Single changes to a minibinder against a TlpA family protein disulfide reductase

The target is a TlpA family protein disulfide reductase from Bacillales.

Target sequence: MTACGSNTNDKTSKYGFEKTDIQGETIGLSEEKPTLIYFMAAWCPTCVGGEKVFAELHKQYGDKVQLITVDIDPSVDTKEQLKKFQQKYGGNWPHVIDENQEMAKKFQVKQLEEVSLINLKGEQVFRGVNPSLEELQEALANEGVTR

Starting binder sequence: GSSSLKVRAMLWADGILNVYFIDYELGLNLRIDVDLKKLGIDPYKVKEKHYDKILEELEKELSKYVDKKIVKRYLKKAREFFKEHGIKPLPV

The predicted pose of the binder on its target:
């Protein structure tokens, strides 16, 4: 029996989550497309690169992939600071402050600039630090997603 | 302004403390990693008394990149940051 979609984003599943982004929208894993998640901090100068890579992916893939940028240092960064980072370097996709650092724990983040790709089955099929645009394009292609 | 140096730190669940020195005046962005467990420091019980040992490790690594006056300035700023924010691991 296929439990429709509910298992991939169940909070008890390995990578499922429910968060409110800085615009007030509820977000979690998608039932329709893979999710790329970028773990960063708004204060981090080298994190600009990964945000710009996400901006290029957004342009190339549109609605074929869900992008999420996650600020994992809530003790220092505010929603306003993350919003400014988004406006300056990113684009129109969800940006989240990881309150209580629940996502960092669940995804076992060990440094800034990590990117995870979660497929429709709720599996982590890519994990890298500061991956290039080409690496992320290849990871998406391996999951059957093309621009 | 002319404030030129930021210090930031993140302690991970495995006991690795990343300390970032972001120096806008010199154009330097350095990350020094300190393994608290190797220093005999419990990552979940870091207190002000442990800061000297952490700063000693930072000094050794920073000396590879910048001169003594700059190291001294960076360490002062790191101590200020640690005092203000504490050093606490990400939730496990």
């Amino acid at each position: 029996m296929t439990a429709c979609g509910s298992n991939t984003n169940d909070k008890t599943s390995k990578y499922g989550f429910e968060k409110t982004d800085i615009q007030g929208e509820t977000i979690g894993l998608s039932e329709e497309k893979p999710t790329l998640i970028y773990f960063m901090a708004a204060w981090c100068p080298t994190c600009v690169g990964g945000e710009k890579v996400f901006a290029e992916l957004h342009k190339q893939y549109g609605d074929k992939v869900q992008l999420i940028t996650v600020d994992i240092d809530p003790s220092v960064d505010t929603k306003e600071q993350l919003k400014k980072f988004q406006q300056k370097y990113g684009g129109n996709w969800p940006h989240v402050i990881d309150e209580n650092q629940e996502m960092a724990k669940k995804f076992q983040v060990k440094q800034l600039e990590e990117v995870s790709l979660i497929n429709l089955k709720g599996e982590q099929v890519f994990r890298g630090v500061n991956p290039s645009l080409e690496e992320l394009q290849e990871a998406l292609a391996n999951e059957g997603v093309t621009r | 302004g002319s404030s030129s140096l930021k210090v930031r730190a993140m302690l991970w669940a495995d006991g690795i403390l990343n300390v970032y020195f972001i120096d806008y005046e010199l154009g330097l962005n350095l990350r020094i990693d300190v393994d608290l467990k190797k220093l005999g420091i419990d990552p979940y019980k870091v207190k002000e008394k442990h800061y000297d040992k952490i700063l000693e490790e930072l000094e050794k690594e920073l000396s590879k990149y910048v001169d003594k006056k700059i190291v001294k300035r960076y360490l002062k700023k790191a101590r200020e940051f640690f005092k203000e924010h504490g050093i606490k691991p990400l939730p496990v």

All structures and binding outcomes described here are computed predictions, not laboratory measurements.

In step 1, the M10P mutant is predicted to bind the target far less avidly than its parent, the starting design. M10 lies in the binder's first strand, where its flexible, nonpolar side chain touches W43, I72, D73 and L112 of the target. With proline there, the binder can no longer be placed reliably on the target. Proline lacks both the reach of methionine and the backbone NH used in strand pairing, so the change probably removes a hydrophobic contact and distorts the strand as well. The starting design remains the parent.

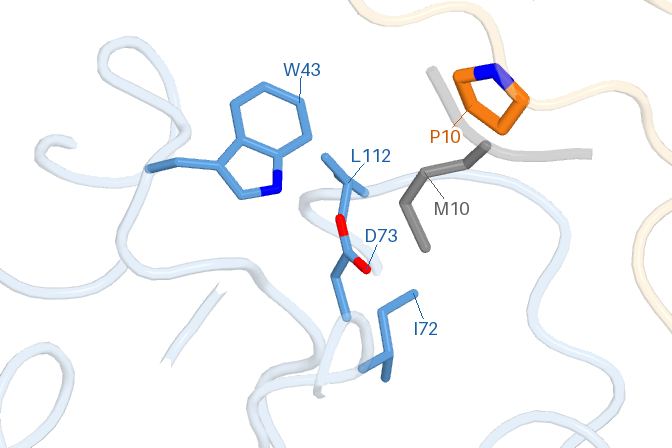
M10P with target residues W43, I72, D73 and L112; in the close-ups, the old side chain is gray, the new one orange and the target's residues blue. Dashes in these pictures mark polar contacts in a single prediction; only those that persist from model to model count as bonds in the text.

Step 2 makes R8L, and of the parent and this variant, the better predicted binder is the parent. R8, also in the first strand, rests against target residues W43 and V76, whereas the leucine variant has no dependable bound arrangement. Arginine can lay its long chain and flat, charged tip along an aromatic ring. Leucine is hydrophobic but shorter and branched, and may be unable to cover the same surface. The change is dropped.

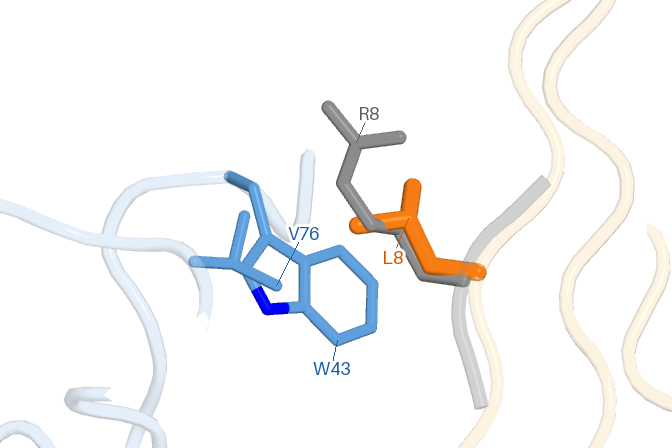
R8L with target residues W43 and V76.

With W12N in place in step 3, the target is expected to be engaged worse than by the parent. W12, further along the first strand, contacts I72, V109, K110 and Q111 of the target and forms a hydrogen bond to the K110 backbone. How the asparagine variant would sit on the target is uncertain. Asparagine can also donate a hydrogen bond, but it probably cannot replace a large ring that offers nonpolar surface and a donor together. W12 is kept.

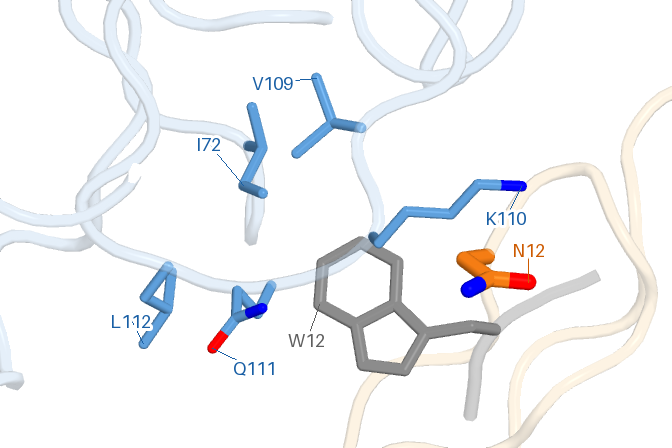
W12N with target residues I72, V109, K110, Q111 and L112.

Applied in step 4, P91L is predicted to be neutral for binding. P91, in the binder's C-terminal loop, touches target Q101. Leucine keeps that contact and also reaches the helical target residues A104 and K105. The wider contact brings no evident gain, perhaps because it is offset by the loss of proline's rigidity. The parent is unchanged.

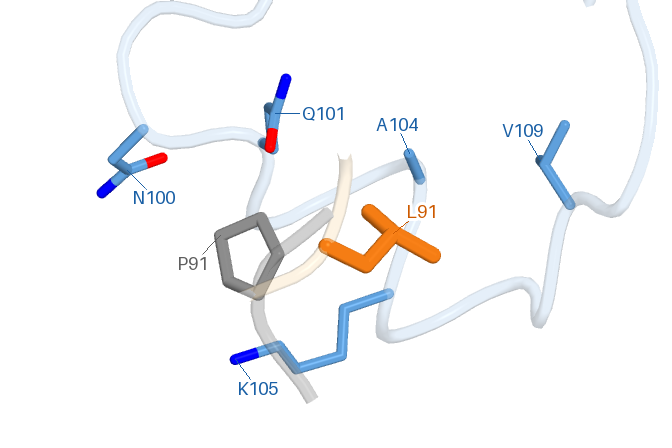
P91L with target residues N100, Q101, A104, K105 and V109.

The R8N mutant of step 5 is expected to bind less avidly than the parent. Where arginine lies against target W43 and V76, the short, polar asparagine leaves the binder without a well-defined position. Since a nonpolar and a polar replacement both fall short, the likely requirement is something particular to arginine, such as its length or its charged, planar end. R8 stays.

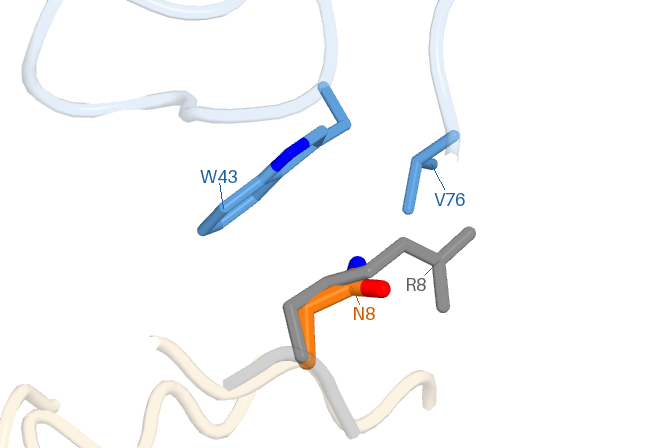
R8N with target residues W43 and V76.

Step 6 tests I22V, and the prediction favors the parent over the variant. I22, in the binder's second strand, meets W43 and P45 of the target. Valine is similarly branched and well suited to a strand, but has one carbon fewer, and with it the modelled complex becomes unreliable. This suggests that the full reach of isoleucine is needed to fit against the two target rings. The change is not carried forward.

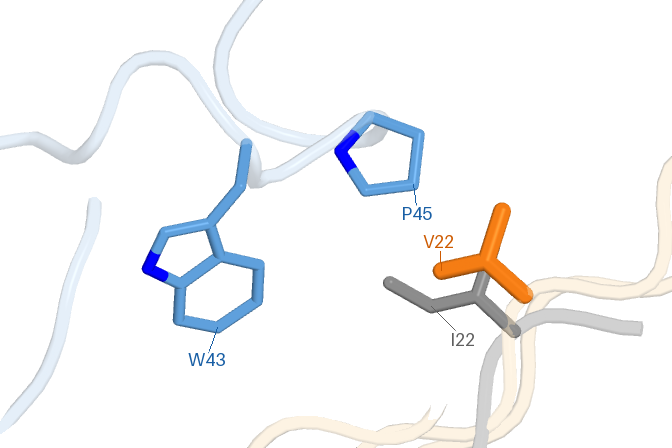
I22V with target residues W43 and P45.

With D14S in step 7, the target should be engaged about as well as by the parent, according to the prediction. Binder position 14 lies in the loop after the first strand, and neither aspartate nor serine makes a lasting contact with the target. The negative charge thus seems to contribute little. The parent is retained.

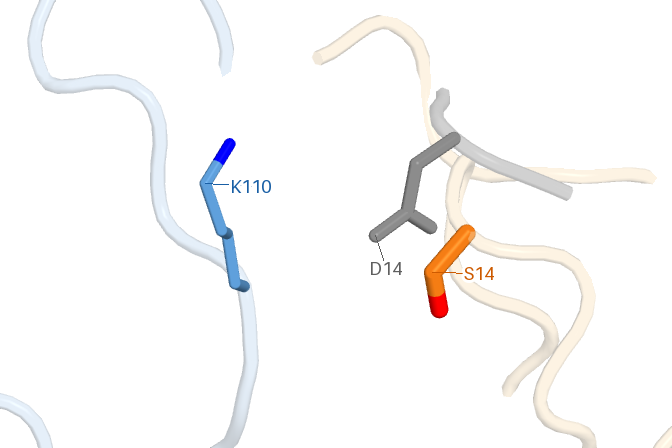
D14S with target residue K110.

In step 8, V92A is predicted to have little effect on binding. V92 is the binder's last residue and forms a hydrogen bond to target K105 through its backbone. Alanine preserves that bond, which plausibly explains why the smaller side chain is tolerated in this parent. With no gain, the change is set aside.

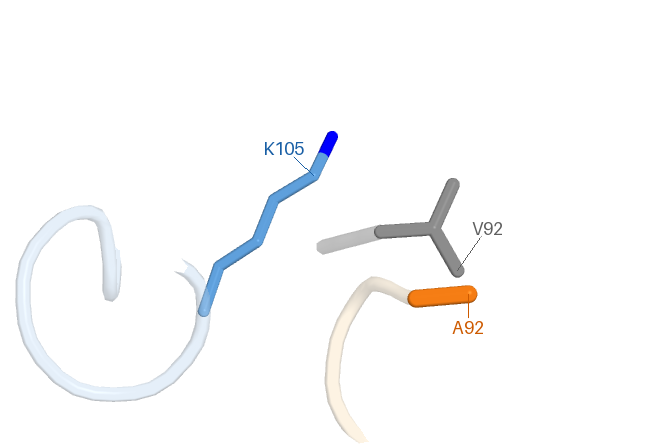
V92A with target residue K105.

The Y20M mutant of step 9 is predicted to bind less avidly than the parent. Y20, in the second strand, lies against target W43, and the methionine variant yields no trustworthy placement. Methionine is hydrophobic but flexible, and a flat, rigid aromatic ring is probably the better partner for the tryptophan. Y20 is kept.

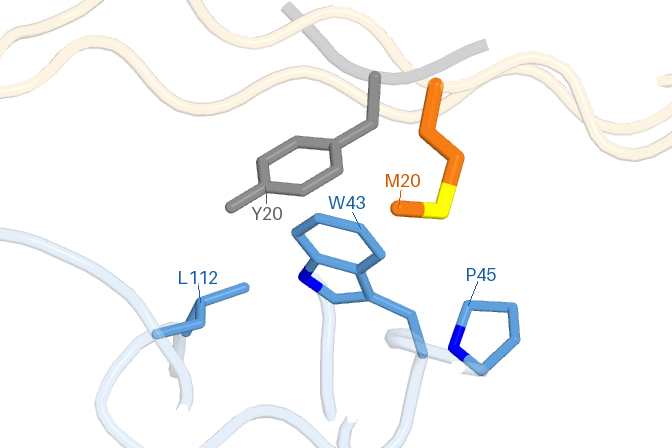
Y20M with target residues W43, P45 and L112.

Step 10 makes L90I, and of the two designs the variant is by far the better predicted binder. Leucine and isoleucine at this position in the C-terminal loop both contact target Q101, while elsewhere the binder's M10 loses its contact with target L112. These contacts do not explain the gain. One possibility is that isoleucine, which branches closer to the backbone, restricts the loop and seats it more firmly. L90I is carried forward, and this variant becomes the parent.

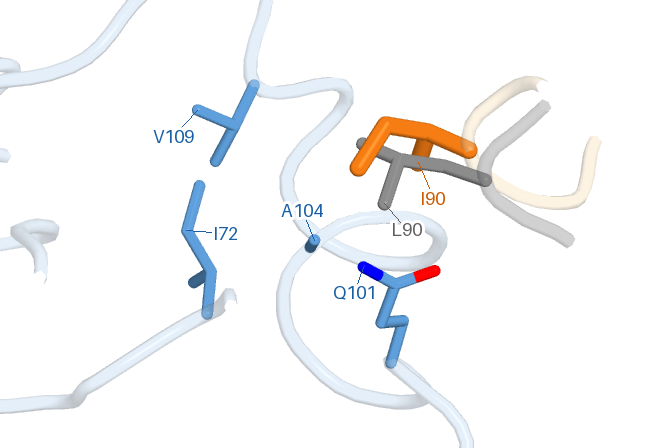
L90I with target residues I72, Q101, A104 and V109.

With Y24E added in step 11, the target is expected to be engaged better than by the L90I parent. Binder position 24 is in a loop after the second strand, and neither tyrosine nor glutamate touches the target consistently. Any benefit is therefore likely to be indirect, perhaps through the loop's conformation or the binder's overall charge. The change is kept, making L90I/Y24E the parent.

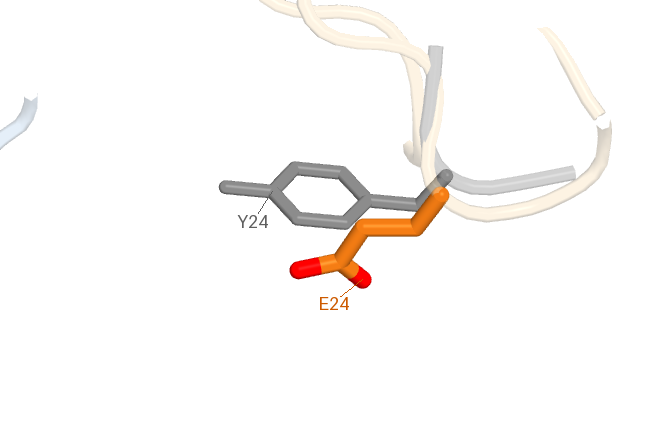
Y24E, with no target residue near enough to be drawn.

Applied to this parent in step 12, I90A is predicted to be strongly detrimental to binding. I90 leans on target Q101, whereas with alanine no clear binding arrangement emerges. Taken with step 10, this suggests that the position needs nonpolar bulk and is also sensitive to its shape, since isoleucine outperforms both its isomer and a lone methyl group. I90 stays.

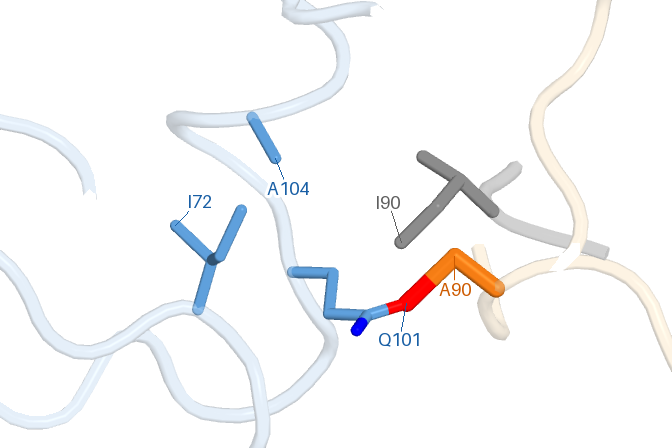
I90A with target residues I72, Q101 and A104.

Step 13 returns to V92A, now on the L90I/Y24E parent, and the mutant is expected to bind far less avidly than that parent. The backbone hydrogen bond from binder residue 92 to target K105 disappears, as does the contact between the binder's P91 and target Q101. The same change preserved the bond and was neutral in step 8, so its effect depends on the rest of the sequence. Valine may help hold the end of the chain in place in the newer parent, although the contacts do not show how. The change is rejected.

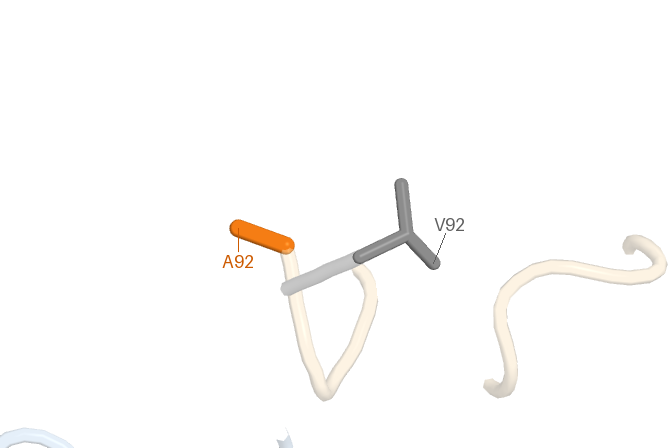
V92A, with the old binder laid onto the new pose and no target residue near enough to be drawn.

Step 14 tests Y74W, and neither the parent nor the variant is clearly the better predicted binder. Position 74 is in the binder's second helix, and neither aromatic residue makes a persistent target contact. The larger ring appears to be accommodated without adding to the interface. The parent is unchanged.

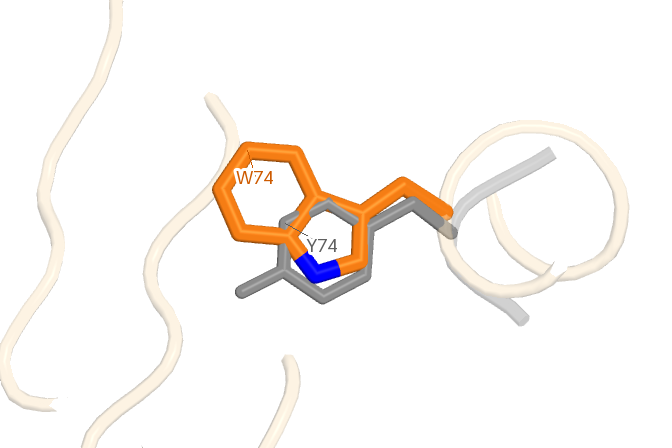
Y74W, with no target residue near enough to be drawn.

With H85R in step 15, the target is predicted to be engaged worse than by the parent. H85, in the second helix, only grazes target S75 and V76. Arginine forms a hydrogen bond to the S75 backbone, but the binder's F81 loses its contact with V76. The longer side chain may gain its polar bond at the expense of a more useful hydrophobic fit. H85 is retained.

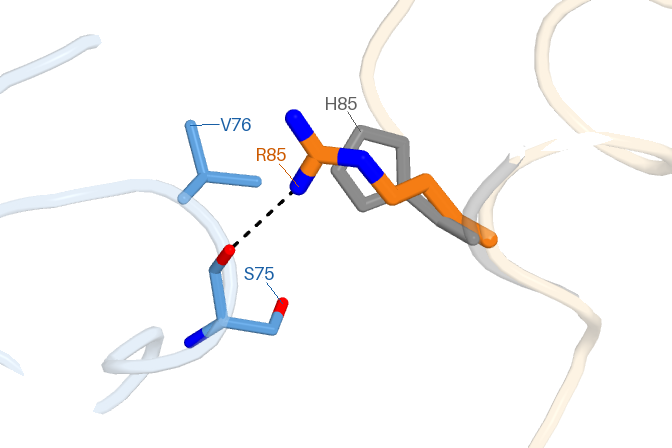
H85R with target residues S75 and V76.

In step 16, A13P is predicted to be highly unfavorable for binding. Neither alanine nor proline at this binder loop position holds a contact with the target, so direct contacts do not account for the loss. Position 13 immediately follows W12, however, and proline's constrained backbone may distort the turn that presents that tryptophan. The change is dropped.

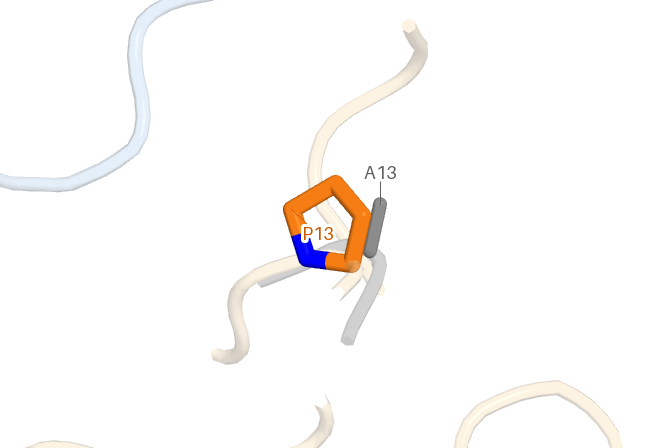
A13P, with no target residue near enough to be drawn.

The F81W mutant of step 17 is expected to bind less avidly than the parent. Both phenylalanine and tryptophan at this position in the second helix contact target V76, so no lost partner explains the result. The bulkier ring may fit less well between the helix and the small valine side chain. F81 is kept.

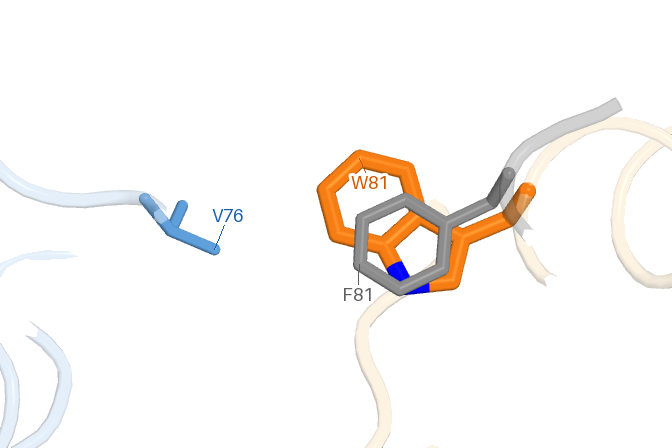
F81W with target residue V76.

Step 18 makes S4G, and the parent and variant are about equal as predicted binders. Position 4 lies in the binder's N-terminal loop and has no stable contact with the target as either serine or glycine. Extra flexibility here seems to matter little. The parent stays as it is.

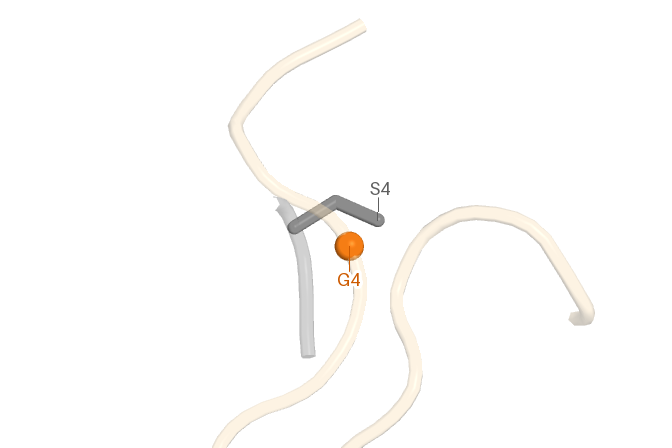
S4G, with no target residue near enough to be drawn.

With K49E in step 19, the target is expected to be engaged about as well as by the parent. Position 49 is in the binder's first helix, and neither lysine nor glutamate makes a sustained target contact. The indifference to this charge reversal also suggests that added negative charge is not helpful in general, and so is unlikely by itself to explain Y24E. The change is not adopted.

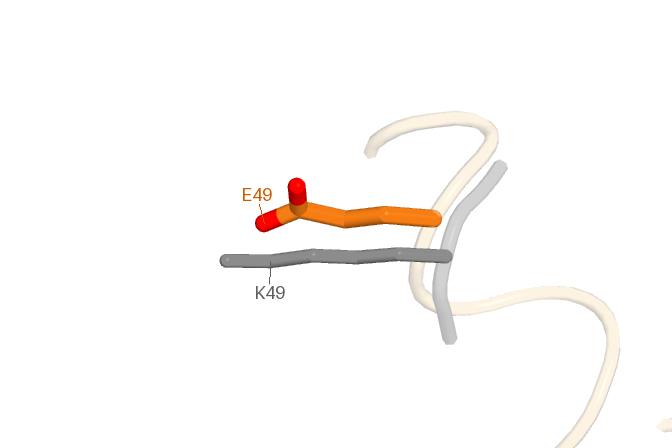
K49E, with no target residue near enough to be drawn.

The best design overall is L90I/Y24E, which is predicted to bind far better than the starting design and has a confidently modelled interface.

Final binder sequence: GSSSLKVRAMLWADGILNVYFIDEELGLNLRIDVDLKKLGIDPYKVKEKHYDKILEELEKELSKYVDKKIVKRYLKKAREFFKEHGIKPIPV

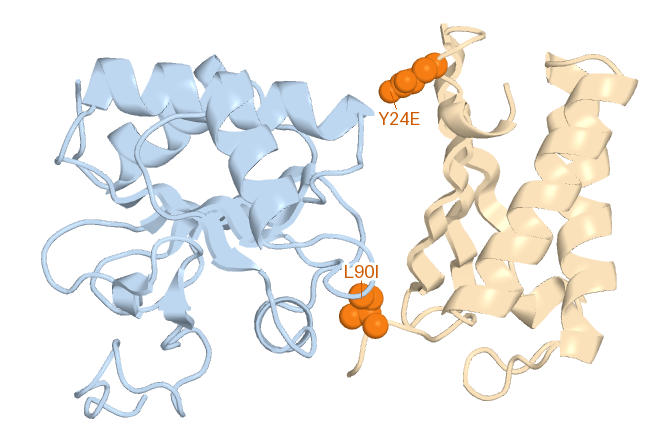
The whole final complex, with the target in pale blue, the binder in pale orange and the side chains that differ from the start as orange spheres.

For this target, the predictions favor a binder whose strands gather closely fitting side chains around target W43 and P45. In the final model, the binder's R8, M10, Y20 and I22 all meet W43, while I22 and N29 meet P45. The preferred residues are a long arginine at 8, an aromatic ring at 20 and a full-length isoleucine at 22. Methionine at 10 also reaches target I72, D73 and L112, though it was compared only with proline. A large tryptophan at 12 covers target I72 and the stretch from V109 to L112.

On the flanks, the predictions favor phenylalanine over tryptophan at binder position 81, against target V76, and histidine over arginine at 85. In the C-terminal loop they favor isoleucine at 90, against target Q101, and valine at 92, whose backbone bonds to target K105. Position 91 accepted either proline or leucine in the starting design. Away from the interface, glutamate is preferred to tyrosine at 24, while the changes tried at 4, 14, 49 and 74 make little difference.

The changes to avoid, on these predictions, are proline at binder positions 10 and 13, smaller side chains at 8, 12, 20 and 22, and alanine at 90 or, in the improved binder, at 92. An extra contact or hydrogen bond need not improve predicted binding, and a change tolerated in one parent can be costly in another.